# Mutating a minibinder against the copper homeostasis protein CutC

The target is the copper homeostasis protein CutC from Ligilactobacillus hayakitensis.

Target sequence: MLLKDFKVASMSNAINAIQNGAQRITLHNHNLTPSRGMIAEITKYAHEHRVSVNVIINQSFDTNNKLTDSDIKILETDIFECQALGVDSVEFSCFTNDSFDEDAATQLLAACGGMACNLGILNQDIPTKVLERSFEWANDNYLDRIYVDNVDQFELASKYFATEQIVLSTTKDSNLNNNSIKQIRL

Starting minibinder: DDEERARVERIVRRLARAAGIHDEKIIGYVIRRVLQALEMDPTLTDEEIEAIVRELIEEEARRAS

In silico complex, binder last:
């Protein structure tokens, strides 16, 4: 059975996704961390309907540079707020244009505590070697899910993760020709 | 939901202990993998959950060795 994760940025879209059979929703604001109020109210609604909530943890940082200590503290605070609000998982990326910021990712993972932690690419154009390093890091550190943006990335991630842990972002619900794909994000 | 998580945790900890696995990071990971499986198929029975847990524990034992 194919698990459907719906990427939503408003209460009305969350309600619609749940009514259309979402088993999980991913909350965001233009691929940035949504407001605390939005997280709180949408998570409450989703849980009333037995739907899991994943939240994107991201801010408008310069991708030419690694995250600063202040940047990391901002993201850690976002993660702590999600945990306090009962969010089921968070998704962070930590890519620059040409590298994976392992130190930042490791600090964000530590901030997740017992909450599920996911790695996302967020539609960034990342060289294959950098992606592979991030998947190796994620596998070594027991990340829960990997969100990929295309079939090539799915195939690469499958070298490191069970296909049940990989979520393919797609606009096409019915055009999947690969029986290994177990989760999609619409 | 708290009752489902507690049920899963009880099963995982029992089977992990039987396999000699005491690392809380690994135990936590297996619990989360089972909860994700239940997200995908909420009708899994305790027997099916136990089979999943045993397979995951075996994989982690191979990785650790």
């Amino acid at each position: 059975m194919l698990l459907k994760d719906f990427k939503v940025a408003s209460m009305s879209n969350a309600i619609n996704a749940i009514q259309n059979g979402a088993q999980r929703i991913t909350l965001h604001n233009h691929n940035l961390t949504p407001s605390r109020g939005m997280i709180a109210e949408i998570t409450k609604y989703a849980h009333e309907h037995r739907v899991s909530v994943n939240v994107i943890i991201n801010q408008s940082f310069d991708t030419n540079n690694k995250l600063t200590d202040s940047d990391i503290k901002i993201l850690e605070t976002d993660i702590f707020e999600c945990q306090a609000l009962g969010v089921d998982s968070v998704e962070f990326s930590c890519f620059t244009n040409d590298s994976f910021d392992e130190d930042a990712a490791t600090q964000l993972l530590a901030a997740c505590g017992g909450m599920a932690c996911n790695l996302g690419i967020l539609n960034q154009d990342i060289p294959t070697k950098v992606l592979e390093r991030s998947f190796e890091w994620a596998n070594d550190n027991y990340l829960d899910r990997i969100y990929v943006d295309n079939v090539d990335q799915f195939e690469l991630a499958s070298k490191y993760f069970a296909t049940e842990q990989i979520v393919l972002s797609t606009t096409k619900d019915s055009n999947l020709n690969n029986n290994s794909i177990k989760q999609i994000r619409l | 939901d708290d009752e489902e998580r507690a049920r899963v945790e009880r099963i995982v900890r029992r089977l992990a202990r039987a396999a000699g696995i005491h690392d809380e990071k690994i135990i936590g990971y297996v619990i989360r993998r089972v909860l994700q499986a239940l997200e995908m198929d909420p009708t899994l029975t305790d027997e099916e959950i136990e089979a999943i847990v045993r397979e995951l524990i075996e994989e982690e034992a191979r990785r650790a060795s």

Nothing here was measured in a lab: every structure and every effect on binding is a model's prediction.

## Helix 2, from Ile26 to Glu39

The first mutant is I26V. Ile26, on the binder's second helix, only grazes the target's Tyr142. Shortening it is predicted to be harmless, with the mutant ranking about level with the parent sequence. Val26 rests against Tyr142, while the binder loses a salt bridge from Asp1 to the target's Arg50 and a contact from Met40 to the target's Leu3. Valine keeps isoleucine's branched, nonpolar character, which probably explains the tolerance. The mutation is not kept.

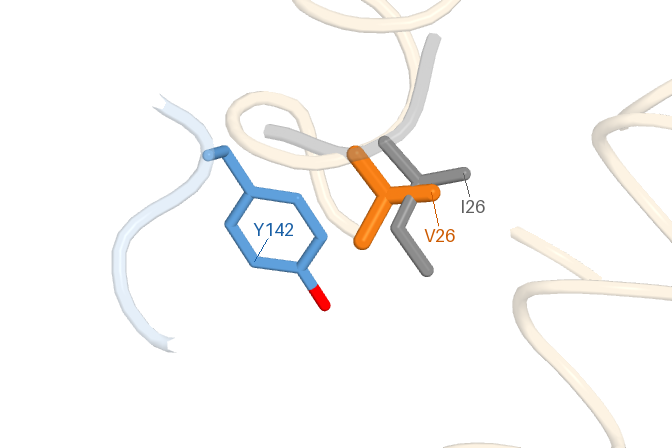
I26V beside the target's Tyr142, with the old side chain in gray, the new one in orange and the target in blue. In every panel, a dashed line is a polar contact in that particular model; the text follows the consensus of the predictions, so the two can differ.

E39A trims a residue farther along the helix. Glu39 lies against the target's Leu3 and Ser52, hydrogen bonds to that serine and forms a salt bridge with the target's Arg24. The mutant is predicted to bind far worse. The model cannot place it on the target with confidence, so there are no new contacts to read. Alanine gives up both the polar partners and the bulk that reaches Leu3, and either loss could matter.

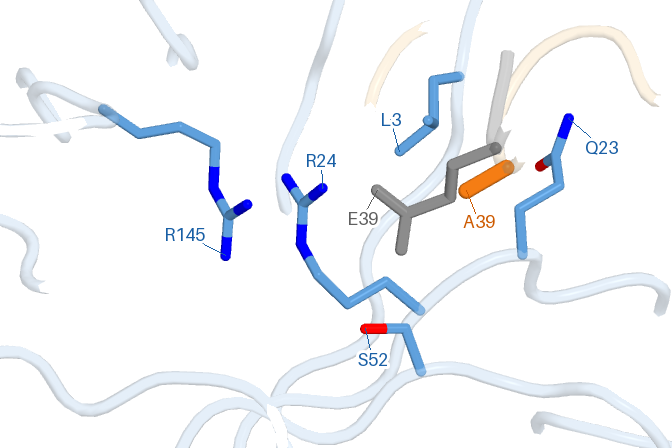
E39A laid onto the parent's pose, near the target's Leu3, Arg24 and Ser52.

R33N+E39Q+R63Q replaces charged side chains with neutral amides. Besides Glu39, it changes Arg33, which leans on and hydrogen bonds to the target's Gln165, and Arg63 on helix 3, which hydrogen bonds to the target's Asn139 and touches Tyr142. Predicted affinity is much lower, and no reliable pose emerges. Amides can still hydrogen bond but lack arginine's reach, though no single mutation can be blamed.

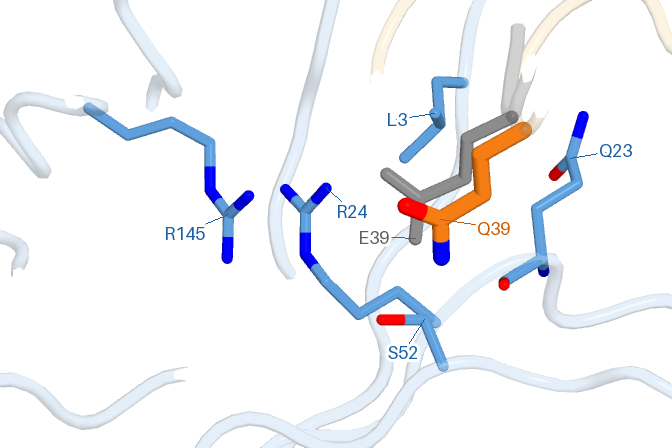
E39Q laid onto the parent's pose, with the target's Leu3, Arg24 and Ser52.

## Around the target's Gln165 and Tyr142

In D1L+Y29D+R33S, the binder's Asp1 is the partner of the target's Arg50. Tyr29 sits against the target's Tyr142 and, like Arg33, hydrogen bonds to Gln165. This combination ranks far worse, with its placement uncertain. Putting short side chains at both 29 and 33 plausibly leaves Gln165 without partners and Tyr142 less covered.

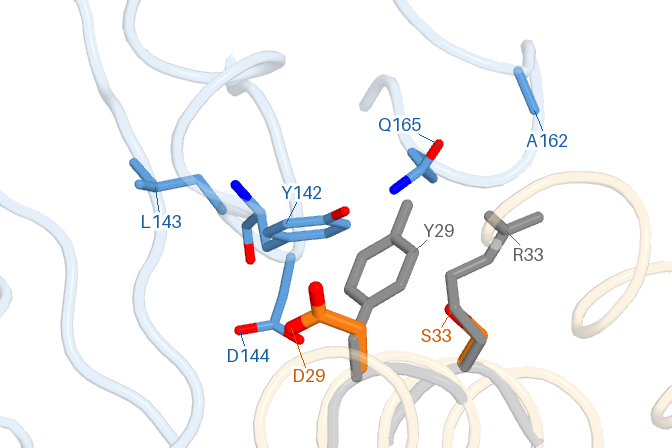
Y29D and R33S laid onto the parent's pose, near the target's Tyr142 and Gln165.

R33P changes only the arginine that meets the target's Gln165. It is predicted to be very harmful, and the model finds no convincing complex. Proline cannot donate a hydrogen bond from its side chain or its backbone, so it likely removes the Gln165 interaction and distorts the helix too.

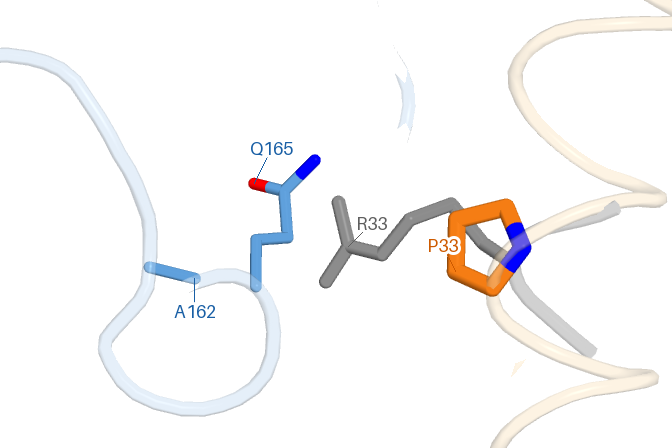
R33P laid onto the parent's pose, beside the target's Ala162 and Gln165.

K25F+I26L+E39M puts nonpolar side chains at both ends of helix 2. Lys25 lies along the target's Tyr142, Ile26 brushes the same ring, and Glu39 holds the target's Arg24 and Ser52. The mutant is predicted to bind much worse and has no dependable pose. Methionine cannot make the salt bridge and phenylalanine might crowd Tyr142, but these effects cannot be separated.

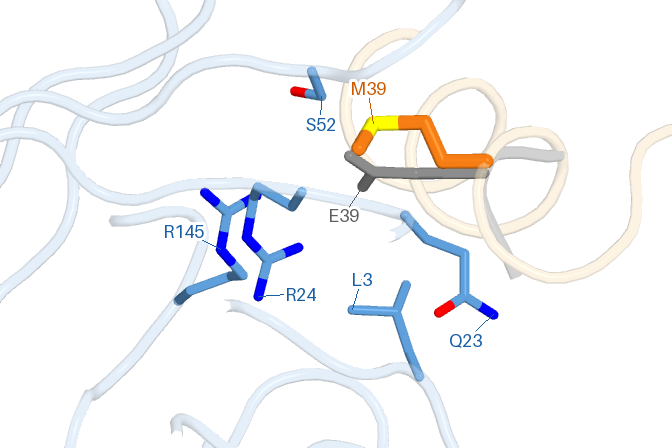
E39M laid onto the parent's pose, among the target's Leu3, Arg24 and Ser52.

## Helix 2 and the target's strands

L35D changes a helix 2 leucine that has no lasting contact with the target. Predicted affinity is higher, and this mutant becomes the parent sequence. Asp35 makes no lasting contact either, and the binder's Asp1 lets go of the target's Arg50, so the contacts do not explain the gain. One possibility is that a negative charge helps to balance this arginine-rich helix.

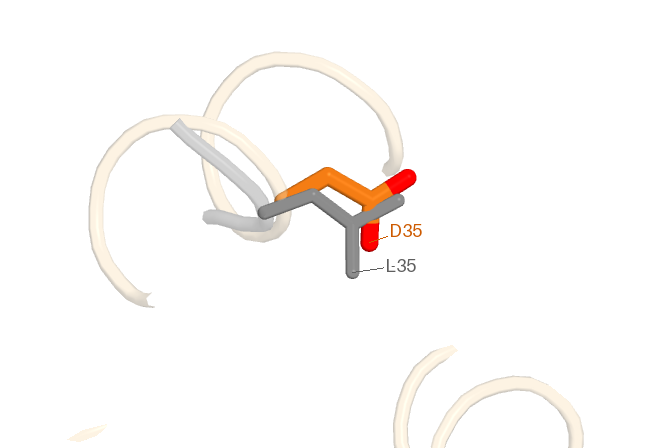
L35D, with no target residue close enough to be drawn.

Y29L+R33Y+E39H alters both of the binder's partners for the target's Gln165, along with the glutamate that meets Leu3, Arg24 and Ser52. Against the new parent sequence it ranks far worse, and the model cannot settle on a binding mode. Leucine has no hydroxyl and histidine no negative charge, so polar contacts may be failing at both ends of the interface.

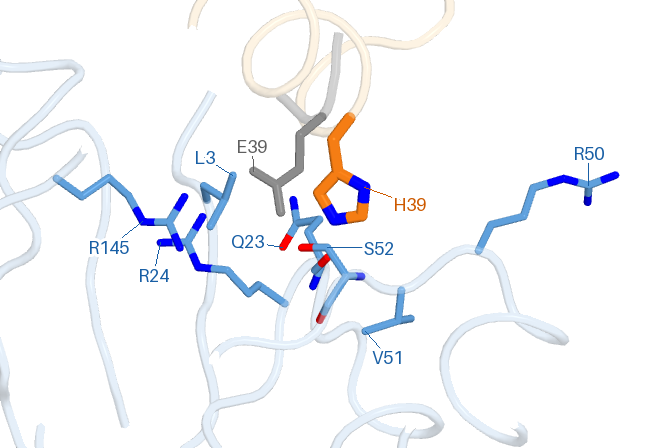
E39H laid onto the parent's pose, with the target's Leu3, Arg24 and Ser52.

Y29K replaces only the tyrosine that links the target's Tyr142 and Gln165. The swap is predicted to be strongly harmful, leaving no trustworthy pose. Lysine can donate hydrogen bonds, but its flexible chain is probably a poor substitute for a flat ring that holds a hydroxyl in place.

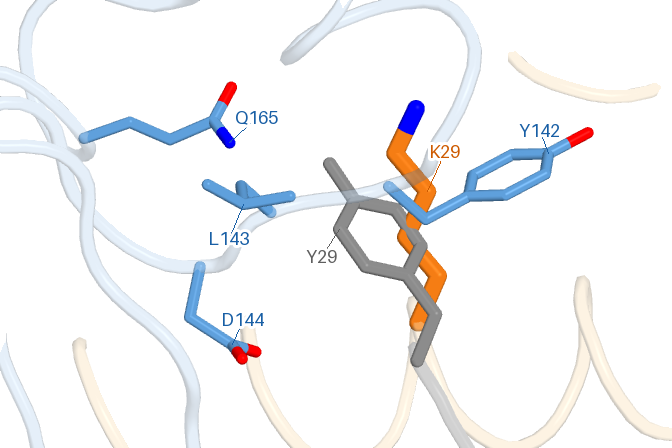
Y29K near the target's Tyr142, Asp144 and Gln165.

Y29D+R32Q+R63Y changes that tyrosine again, together with Arg63, the partner of the target's Asn139, and Arg32, which lies across the target's Ala116 and Asp144 and forms a salt bridge with the aspartate. Predicted affinity drops sharply, and the binder's position is unresolved. Losing the salt bridge while adding a negative charge near Asp144 could be costly, although losing Tyr29 might be enough by itself.

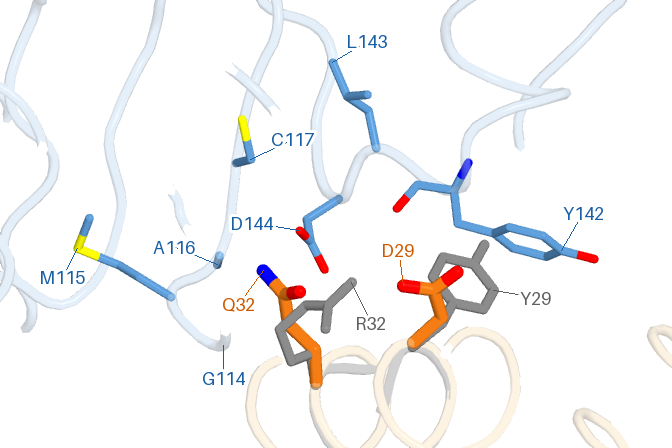
R32Q and Y29D laid onto the parent's pose, near the target's Ala116, Tyr142 and Asp144.

## Where helices 2 and 3 meet the target

E60N sits on helix 3, where Glu60 both touches and hydrogen bonds to the target's Tyr142. This mutant is predicted to bind worse. Asn60 keeps the hydrogen bond but no longer lies against the ring, and the binder's Arg63 loses its bond to the backbone of the target's Asn139. Glutamate's extra length seems useful here, and its charge may help to position Arg63.

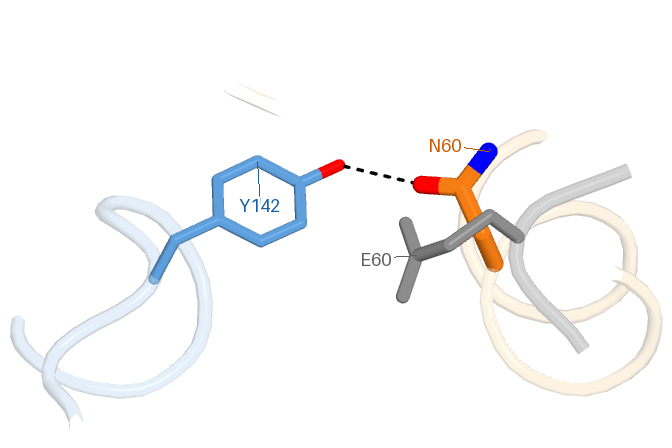
E60N beside the target's Tyr142.

Back on helix 2, R33I puts a branched hydrocarbon in place of the arginine that bonds to the target's Gln165. It ranks much worse, with no well-defined complex. Isoleucine fits a helix far more easily than proline, so this suggests that the side chain itself matters, probably for its reach and its hydrogen bond.

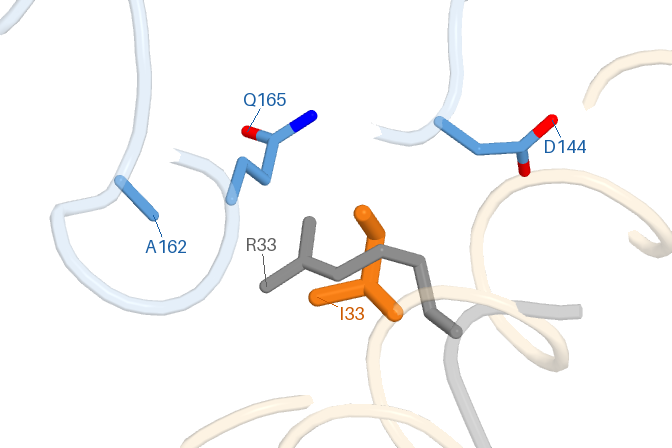
R33I near the target's Asp144, Ala162 and Gln165.

Y29W offers a larger ring in place of the tyrosine between the target's Tyr142 and Gln165. Predicted affinity is far lower. Trp29 still lies against Tyr142, but the hydrogen bond to Gln165 is gone. Aromatic contact alone appears insufficient, and the position seems to need tyrosine's particular shape and hydroxyl.

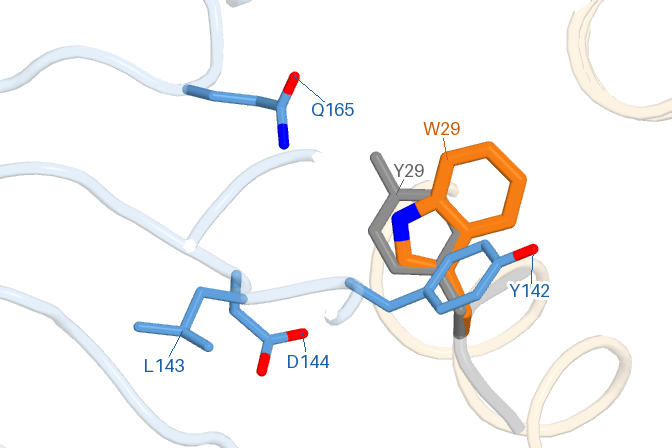
Y29W with the target's Tyr142, Asp144 and Gln165.

## The Leu3 patch and the length of helix 2

In D1N+V30F+E39L, neither Asp1 nor Val30 has a persistent target contact in the parent sequence, while Glu39 meets the target's Leu3, Arg24 and Ser52. The mutant is predicted to bind better and becomes the new parent sequence. Asn1 and Phe30 make no stable contact with the target, and Leu39 nestles against its Leu3 and Gln23. The binder's Gln36 gains a hydrogen bond to the target's Arg24 while losing its snug fit against Arg145.

So the salt bridge at 39 is dispensable in this setting. Leucine may supply nonpolar bulk that alanine lacked while Gln36 takes over at Arg24, but the gain belongs to the three mutations together.

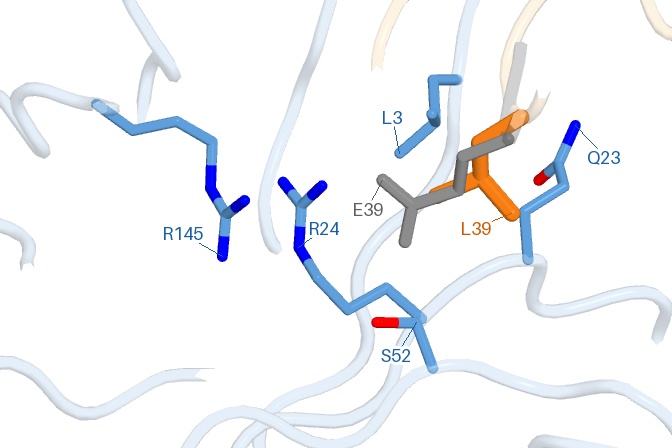
E39L among the target's Leu3, Gln23, Arg24 and Ser52.

R33Y+L39H+R63K changes that leucine, the arginine at the target's Gln165 and the arginine at its Asn139 and Tyr142. The set is predicted to be harmful. Tyr33 touches Gln165 without a hydrogen bond. His39 touches Gln23 and bonds to its backbone but leaves Leu3. Lys63 retains only the bond to the Asn139 backbone, and the binder's Gln36 releases the target's Arg24. These losses probably add up, with no one mutation clearly responsible.

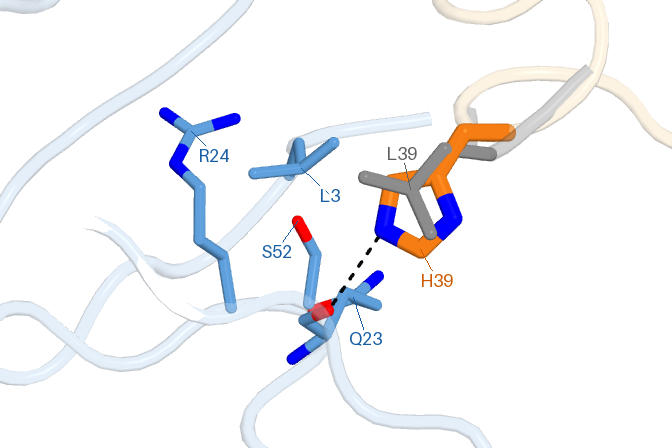
L39H with the target's Leu3, Gln23, Arg24 and Ser52.

Y29R tries a long, charged side chain where tyrosine spans the target's Tyr142 and Gln165. It ranks far below the parent sequence, and its pose is uncertain. Arginine has a flat tip and can donate hydrogen bonds, yet it apparently cannot reproduce tyrosine's geometry.

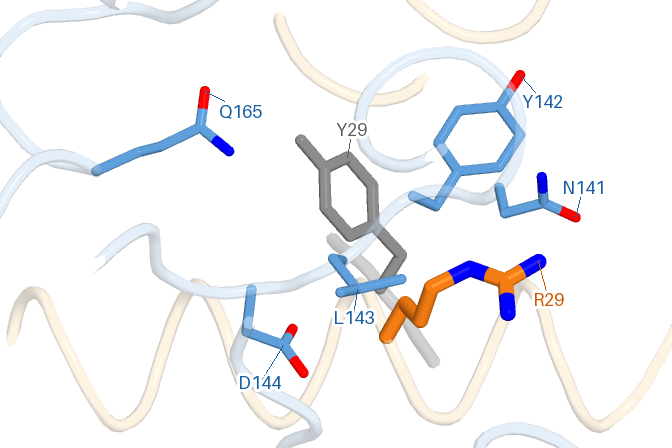
Y29R near the target's Tyr142, Asp144 and Gln165.

Y29I+L39P+M40F changes the same tyrosine, plus Leu39 and Met40, which both touch the target's Leu3 and also reach its Gln23 and Lys182, respectively. The mutant is predicted to bind far worse and cannot be placed reliably. Losing Tyr29 and putting proline into a helix are both plausible causes, so little can be said about Phe40.

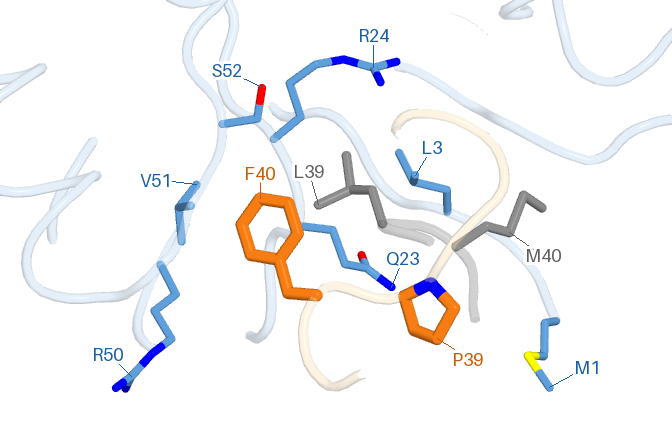
M40F and L39P laid onto the parent's pose, near the target's Met1, Leu3 and Gln23.

## The complex as a whole

The best design is D1N+V30F+L35D+E39L. It ranks far better than the starting minibinder, and the model is confident in its interface.

Final sequence: NDEERARVERIVRRLARAAGIHDEKIIGYFIRRVDQALLMDPTLTDEEIEAIVRELIEEEARRAS

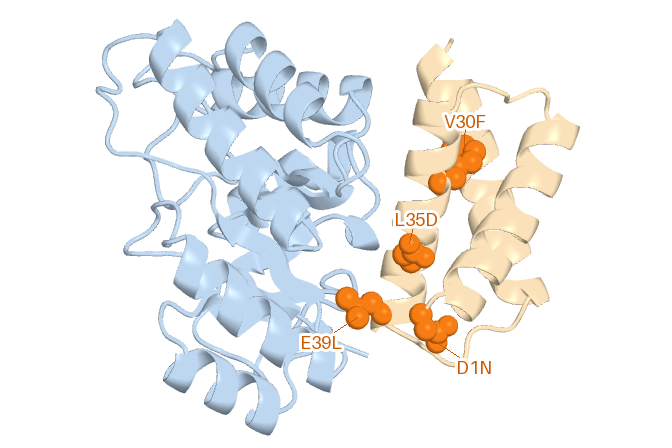
The final complex, with the target in pale blue, the binder in pale orange and the side chains that differ from the start as orange spheres.

## What CutC wants from a binder

The predictions favor a helix that keeps Tyr29 and Arg33. Tyr29 rests on the target's Tyr142 and hydrogen bonds to Gln165, and lysine, arginine and even tryptophan each rank far worse there. Arg33 also bonds to Gln165, with isoleucine and proline strongly disfavored.

Around the target's Tyr142, the predictions favor the binder's longer Glu60 over asparagine and accept either isoleucine or valine at 26. Lys25 touches that ring too, Arg63 bonds to the target's Asn139, and Arg32 pairs with its Asp144. These three are sensible to keep, though they were changed only in combinations.

At the other end, the best design covers the target's Leu3 with Leu39 and Met40, while Gln36 hydrogen bonds to the target's Arg24 and Arg145. Position 39 seems to need some bulk, either glutamate with its polar partners or leucine alongside its companion mutations. Away from direct contact, aspartate is favored over leucine at 35. The changes to avoid are alanine at 39, proline in helix 2, and anything that removes the binder's hydrogen bonds to the target's Gln165.